# Reshaping a minibinder against a Paenibacillus nucleotidase

The surface covered by this binder has two main parts: a β-strand at the target's N-terminus and a neighbouring helix with a largely hydrophobic face. The target is a nucleotidase from Paenibacillus, possibly just one domain of it, and the minibinder has 78 residues.

Target sequence: MHIGVVLDNTVLDATSSYLHFYNKASGLSYTLEDVKDFYFYRLYGWNNTEREKVYHQYGHDIHWNSSAFPMAVEVLQELFISHQISIITARPLLFRDVTIDWLKHNGIRYHNIAFTEDSSRNV

Starting binder: MAIIELIDPEGRIRREIVPLRIRTADDLLDLVNHAIRFARRILREQHGEDPPEYLLIIGWSVEEQKIRGEIPPGSFLN

Predicted structure:
Amino acid sequence: MHIGVVLDNTVLDATSSYLHFYNKASGLSYTLEDVKDFYFYRLYGWNNTEREKVYHQYGHDIHWNSSAFPMAVEVLQELFISHQISIITARPLLFRDVTIDWLKHNGIRYHNIAFTEDSSRNV
Amino acid sequence: MAIIELIDPEGRIRREIVPLRIRTADDLLDLVNHAIRFARRILREQHGEDPPEYLLIIGWSVEEQKIRGEIPPGSFLN
């Protein structure tokens, strides 16, 4: 089969990494328990433009320091044996290199990666 | 929980939300096998055993994730 696997919060814990660097940028200390909205940058009192500025400043660090879910990595290794695997991500192309480096660093095998650049996914 | 999206050869999106609890790698493999059966059923009905290009997109939330927005509907493609 040709299988697309979502990256953020499927293969890796993106939310914890965003919260860490958003806390660093703001001096606040929100946790996973505080997140009630998909657009959790709003916890920090940011509008879309303010969030964008923080993301451009910290986005490399956010993506590099995201932790893989060990269970997801295990399953991806199994799927790669028998299927064509595409990684599907809404991350902007600006962070293509750190995303590919992260996948390599974590030993994740795939045949293709697609960057959808969907700004409706901006958390 | 999980979201399964099939983009068929005509570009039509067939989506299923699977409200299962994912605790182990076996739970994830069961989800993937369910998603494959879902896609094969639809593709076979319209395109037989060797369908042209399609994409089966799978996203999941493991047990320790509690935020709703981790796998929102329709966002896998964008």
């Amino acid at each position: 089969m040709h299988i697309g696997v979502v990256l953020d919060n499927t293969v890796l814990d993106a939310t914890s990494s965003y919260l860490h660097f958003y806390n660093k940028a703001s001096g606040l200390s929100y946790t996973l328990e505080d997140v009630k909205d998909f657009y959790f940058y709003r916890l920090y009192g940011w509008n879309n433009t303010e969030r964008e500025k923080v993301y451009h400043q910290y986005g490399h660090d956010i993506h590099w320091n995201s932790s893989a879910f060990p269970m997801a990595v295990e399953v991806l290794q199994e799927l790669f044996i028998s299927h064509q695997i595409s990684i599907i991500t809404a991350r902007p192309l600006l962070f293509r290199d750190v995303t590919i480096d992260w996948l390599k660093h974590n030993g994740i095998r795939y045949h293709n990666i697609a960057f959808t650049e969907d700004s409706s996914r901006n958390v | 929980m999980a979201i399964i999206e099939l983009i068929d050869p005509e570009g039509r999106i067939r989506r299923e939300i699977v409200p299962l609890r994912i605790r182990t790698a076996d739970d994830l493999l069961d989800l993937v096998n369910h998603a494959i059966r879902f896609a094969r059923r639809i593709l076979r009905e319209q395109h037989g055993e060797d369908p042209p290009e399609y994409l089966l997109i799978i996203g999941w939330s493991v047990e320790e994730q509690k935020i709703r927005g981790e796998i929102p509907p329709g966002s896998f493609l964008n």

Initially, the binder's third strand pairs with the backbone of target His2, Gly4 and Val6, while its first helix lies against target Met1, Ile3, Met71, Val75 and Leu79. Every structure and binding effect here is computed, and none is measured. Each design makes one substitution in the running best and is compared with it.

## p.Glu70Leu

Q: Binder Glu70, in the fourth strand, grazes target Phe38. If you try p.Glu70Leu, what do you anticipate for binding?

A: A predicted decline. Leucine rests against target Val35, while binder Tyr54 loses hold of target Met1 and His2. These contacts offer no clear explanation, but a new hydrophobic contact evidently need not help. The starting design remains the running best.

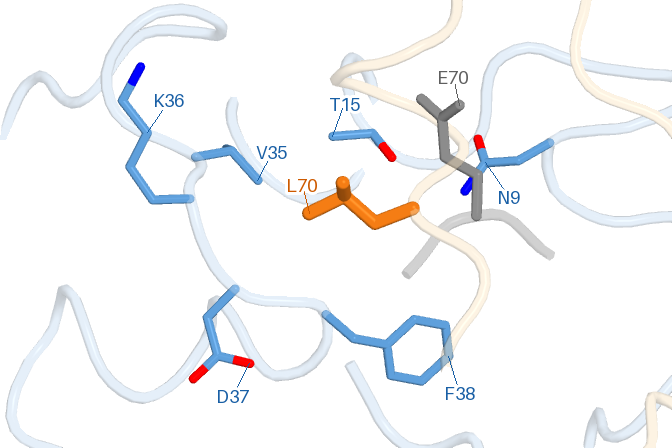
Binder p.Glu70Leu near target Val35 and Phe38, with the old side chain gray, the new one orange and target residues blue. Dashes in these pictures mark polar contacts in a single prediction; the description keeps to bonds found in a majority of the models.

## p.Leu55Ser

Q: Binder Leu55, in the third strand, leans on target His2. Would p.Leu55Ser disrupt binding?

A: Yes, predicted binding suffers. Serine hydrogen-bonds to the backbone of His2, but the binder repositions and its Ile36 and Tyr54 leave target Met1. The new bonds probably cannot replace leucine's nonpolar bulk, so Leu55 stays.

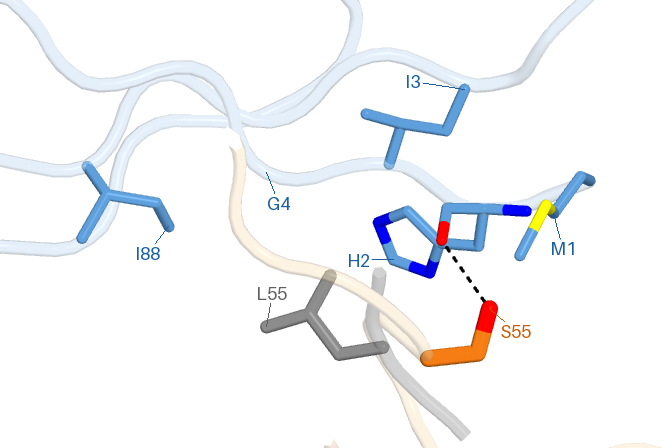
Binder p.Leu55Ser beside target Met1, His2 and Ile3.

## p.Gly59Glu

Q: Binder Gly59, also in the third strand, only brushes target Val6 and Thr10. Can I order p.Gly59Glu without worrying about losing binding?

A: By the prediction, yes: binding should improve. Glutamate settles against Val6, and binder Tyr54 gains a backbone hydrogen bond to target His2, although binder Ile67 leaves target Val35. Glutamate's methylene groups may supply packing that glycine cannot, and replacing flexible glycine may steady the strand. This design becomes the running best.

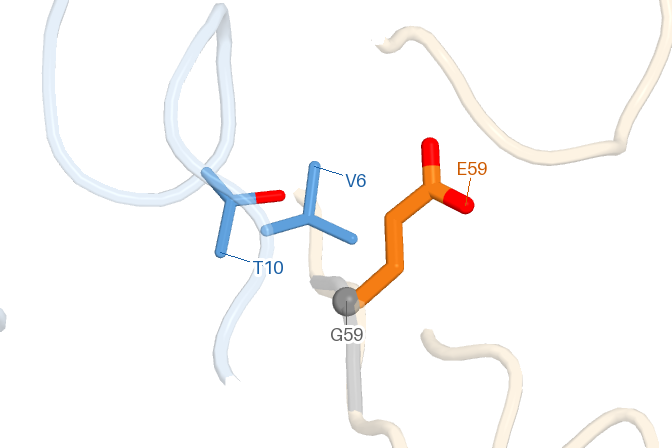
Binder p.Gly59Glu with target Val6 and Thr10.

## p.Ser75Pro

Q: Binder Ser75 sits in a loop, in faint contact with target Arg121. Does p.Ser75Pro reduce binding?

A: No, predicted binding holds. Proline makes no lasting contact with the target, suggesting that the touch on Arg121 matters little. With nothing gained, the running best keeps serine.

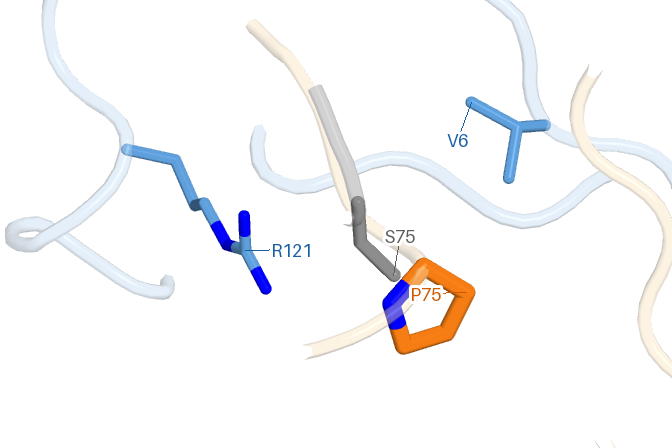
Binder p.Ser75Pro with target Val6 and Arg121.

## p.Ile58Ser

Q: Binder Ile58, in the third strand, presses against target Ile3 and forms backbone hydrogen bonds with target Gly4 and Val6. Hypothetically, would p.Ile58Ser make binding worse or better?

A: Much worse, the prediction says. Serine touches Val6, but the Ile3 contact and the backbone bonds disappear. The binder moves, and its Leu55 now pairs with target His2 and Gly4, as though the strand has slipped. Isoleucine is hydrophobic and β-branched, well suited to strands, and probably holds the pairing in register. It is retained.

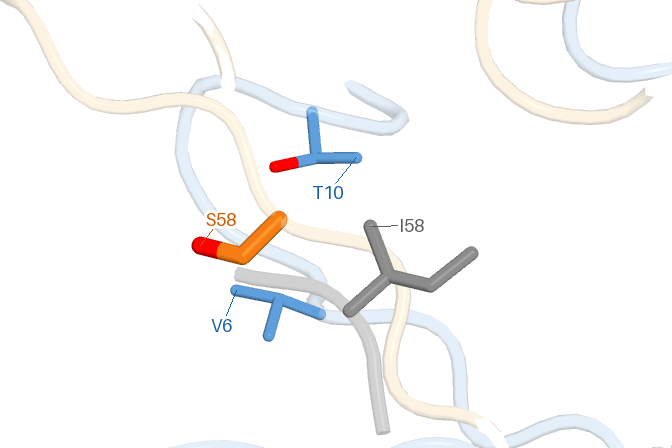
Binder p.Ile58Ser near target Val6 and Thr10, with the old binder laid onto the new pose.

## p.Phe76Leu

Q: In the running best, the binder's loop residue Phe76 just reaches target Val6. What does p.Phe76Leu do to binding?

A: Nothing notable; predicted binding holds steady. Leucine nestles against target Val6, Ile88, Thr89 and Ala90, yet the wider contact brings no clear benefit, for reasons the contacts do not reveal. Phe76 stays.

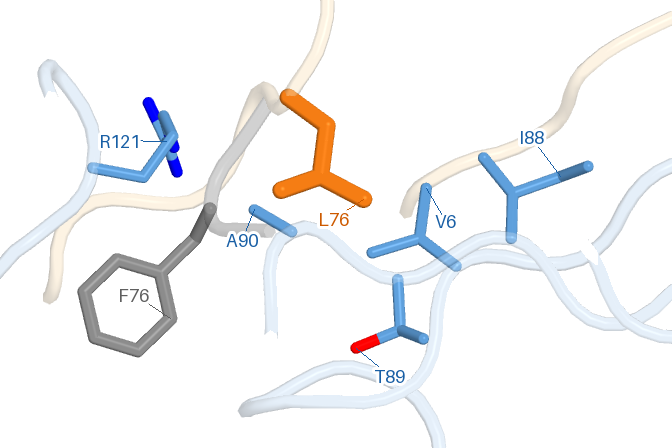
Binder p.Phe76Leu near target Val6, Ile88, Thr89 and Ala90, with the old binder superimposed on the new pose.

## p.Tyr54Asn

Q: Binder Tyr54, in the third strand, lies against target Met1 and His2 and hydrogen-bonds with His2. What outcome would you anticipate from p.Tyr54Asn?

A: A predicted improvement. Asparagine only skims those residues, and the binder settles differently. Its first helix gains contacts, Ala25 with target Met71 and Glu74, and Leu29 with target Leu79. Meanwhile binder Val62 leaves target Phe69 and Met71, and binder Pro72 leaves target Phe38. Removing the bulky ring may let the helices meet more closely. This design, carrying both Asn54 and Glu59, becomes the running best.

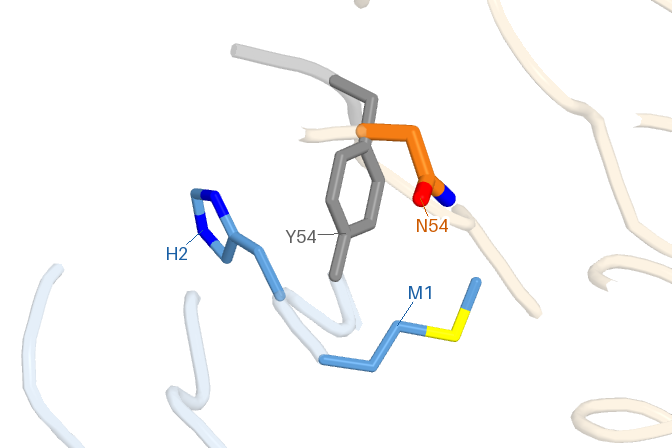
Binder p.Tyr54Asn beside target Met1 and His2.

## p.Trp60Arg

Q: Binder Trp60, in the third strand, contacts target Val5, Thr10, Ala72 and Val75, and hydrogen-bonds to Thr10 through both backbone and side chain. Would p.Trp60Arg disrupt binding?

A: Yes, and the predicted loss is large. Arginine still touches Thr10 and keeps the backbone bond, but loses the side-chain bond and the contacts with Val5, Ala72 and Val75. The binder also changes position. A flexible, charged chain is probably a poor replacement for the broad indole ring bridging the target's strand and helix. Trp60 stays.

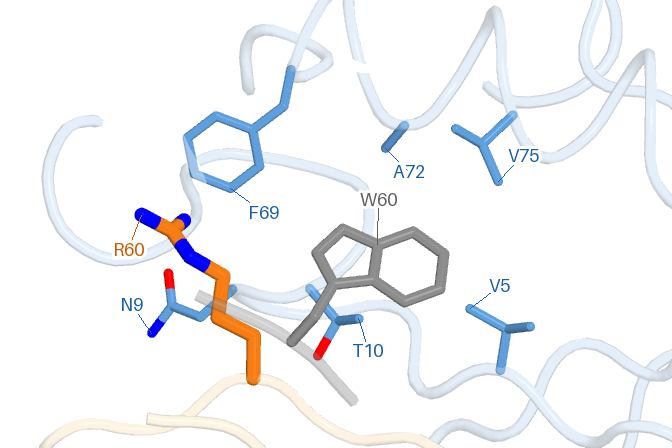
Binder p.Trp60Arg among target Val5, Thr10, Ala72 and Val75.

## p.Leu29Tyr

Q: Binder Leu29, in the first helix, meets target Val75, Glu78 and Leu79. Can I order p.Leu29Tyr without fear of losing binding?

A: Yes, binding is expected to hold steady. Tyrosine meets the same residues, so there seems to be room for a ring, though no reward for it. The running best keeps leucine.

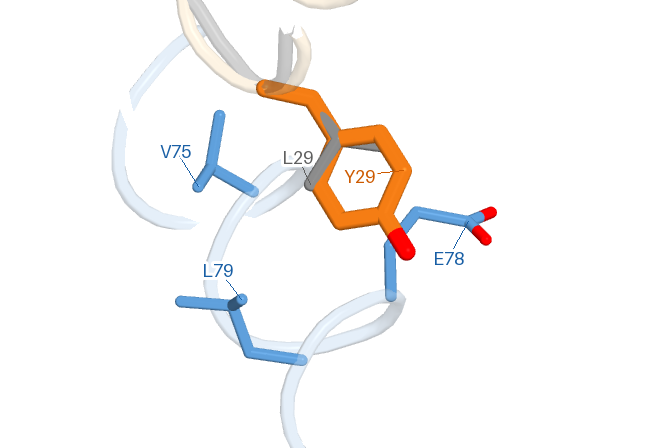
Binder p.Leu29Tyr against target Val75, Glu78 and Leu79.

## p.Leu56Met

Q: Binder Leu56, in the third strand, touches target Met1 and pairs with the backbone of target His2 and Gly4. Does p.Leu56Met reduce binding?

A: No, modelled binding is about the same. Methionine keeps the Gly4 pairing but loses the Met1 contact and the His2 bond, while binder Ile57 comes against Gly4. This end of the pairing appears to tolerate some loosening. The substitution is not carried forward.

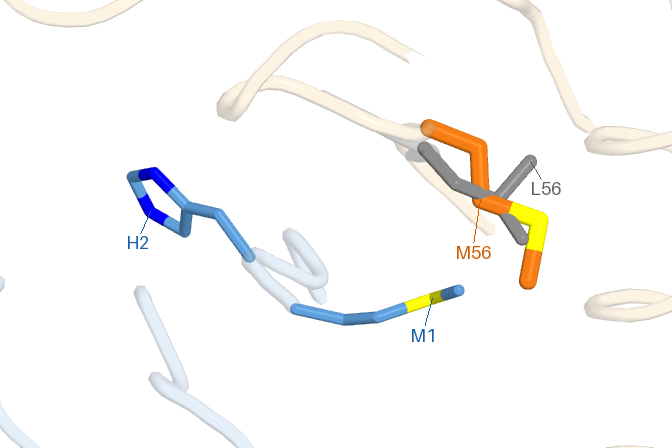
Binder p.Leu56Met near target Met1 and His2.

## p.Asn33Gln

Q: Binder Asn33, in the first helix, has no consistent contact with the target. Would p.Asn33Gln make binding worse or better?

A: Neither, according to the prediction. Glutamine offers the same amide on a longer chain and still finds no regular partner, which probably explains the indifference. The running best is unchanged.

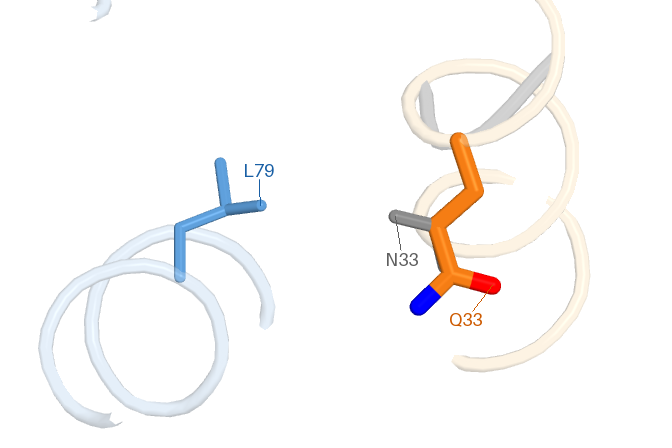
Binder p.Asn33Gln with target Leu79.

## p.Arg40Glu

Q: Further along that helix, binder Arg40 rests on target Met1. What does p.Arg40Glu do to binding?

A: Predicted binding changes little. Glutamate only grazes Met1, while binder Ala39 picks up that contact and binder Leu56 meets target Ile3. Since reversing the charge is tolerated, arginine's positive charge seems unimportant here. Arg40 is kept.

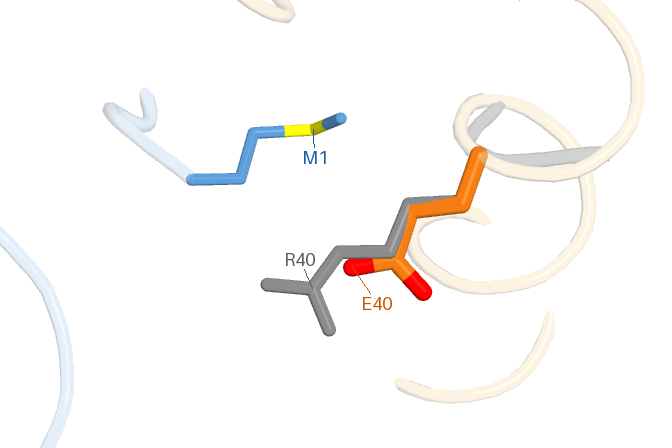
Binder p.Arg40Glu beside target Met1.

## p.Gln46Glu

Q: Binder Gln46, late in the first helix, makes no sustained contact with the target. If you try p.Gln46Glu, what do you anticipate?

A: Essentially no change in predicted binding. Glutamate also stays clear of the target, so its charge presumably has little to attract or repel there. The running best retains Gln46.

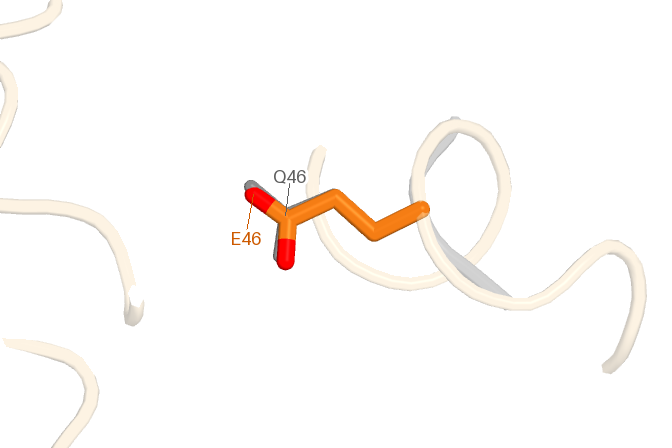
Binder p.Gln46Glu, with no target residue close enough to be drawn.

## p.Leu29Phe

Q: Return to binder Leu29 and its partners, target Val75, Glu78 and Leu79. Would p.Leu29Phe disrupt binding?

A: No, predicted binding looks undisturbed. Phenylalanine keeps the same partners, as tyrosine does. A sizeable side chain with nonpolar surface appears sufficient, whether aliphatic or aromatic. Leucine again stays.

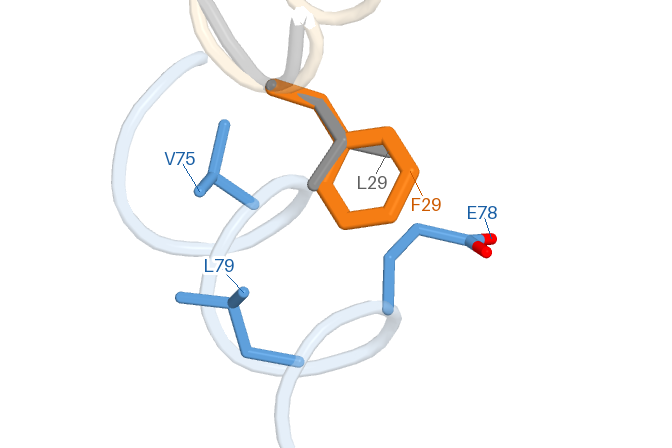
Binder p.Leu29Phe against target Val75, Glu78 and Leu79.

## p.Asn33His

Q: Binder Asn33 still has no regular partner on the target. Can I order p.Asn33His without risking binding?

A: As far as the prediction goes, yes: binding should hold. Histidine lightly touches target Leu79, and binder Leu56 gains contact with target Ile3. Taken with the glutamine result, this suggests that position 33 is peripheral. The running best keeps asparagine.

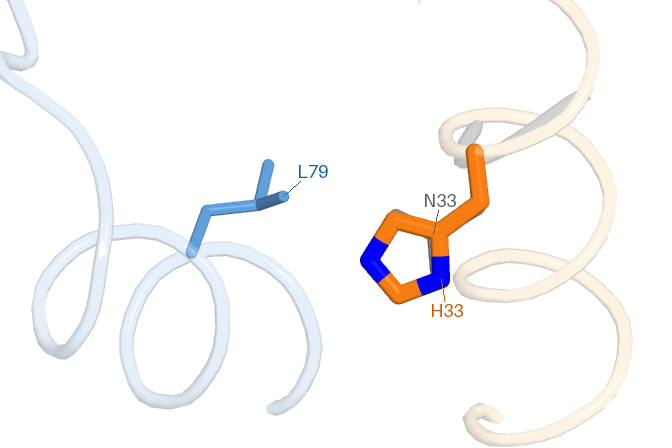
Binder p.Asn33His near target Leu79.

## p.Leu28Phe

Q: Binder Leu28, in the first helix, sits against target Met71 and Val75. Does p.Leu28Phe reduce binding?

A: Yes, it reduces predicted binding. Phenylalanine keeps both partners, but binder Ala25 loses Met71, and binder Leu29 and Trp60 lose Val75. The larger ring probably props its neighbours away from the target helix, so Leu28 is retained.

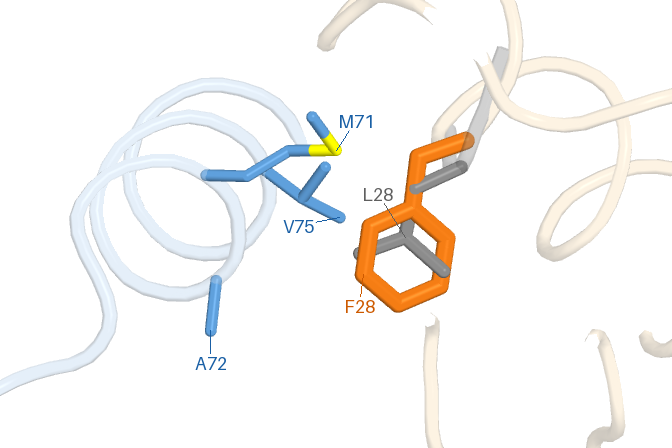
Binder p.Leu28Phe beside target Met71, Ala72 and Val75.

## The resulting design

The overall best combines p.Gly59Glu and p.Tyr54Asn. It is predicted to bind better than the starting design, and its interface is modelled with confidence.

Final binder: MAIIELIDPEGRIRREIVPLRIRTADDLLDLVNHAIRFARRILREQHGEDPPENLLIIEWSVEEQKIRGEIPPGSFLN

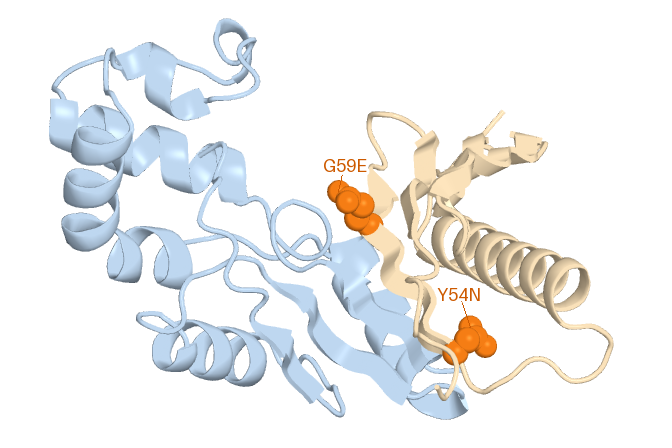
The whole final complex, with the target pale blue, the binder pale orange and the side chains that differ from the start as orange spheres.

## What this target wants from a binder

The predictions favor a strand that pairs with the backbone of target His2, Gly4 and Val6, supported by hydrophobic side chains. Binder Ile58 against target Ile3, and binder Trp60 spanning target Val5, Thr10, Ala72 and Val75, appear most important. Binder Leu55 adds nonpolar contact with target His2 and Ile3. Glutamate is favored over glycine at binder position 59, and the smaller asparagine over tyrosine at 54.

Against the target helix, the predictions favor leucine at binder position 28, while 29 accepts leucine, phenylalanine or tyrosine. Binder Ala25, Val32 and Ile36 also line the interface but remain untested. Binder positions 33, 40, 46, 56, 75 and 76 tolerate the substitutions tried.

To preserve predicted binding, avoid serine at binder position 55 or 58, arginine at 60, phenylalanine at 28 and leucine at 70. Judge a substitution by how the whole binder sits, because extra contacts at one residue do not reliably improve the prediction.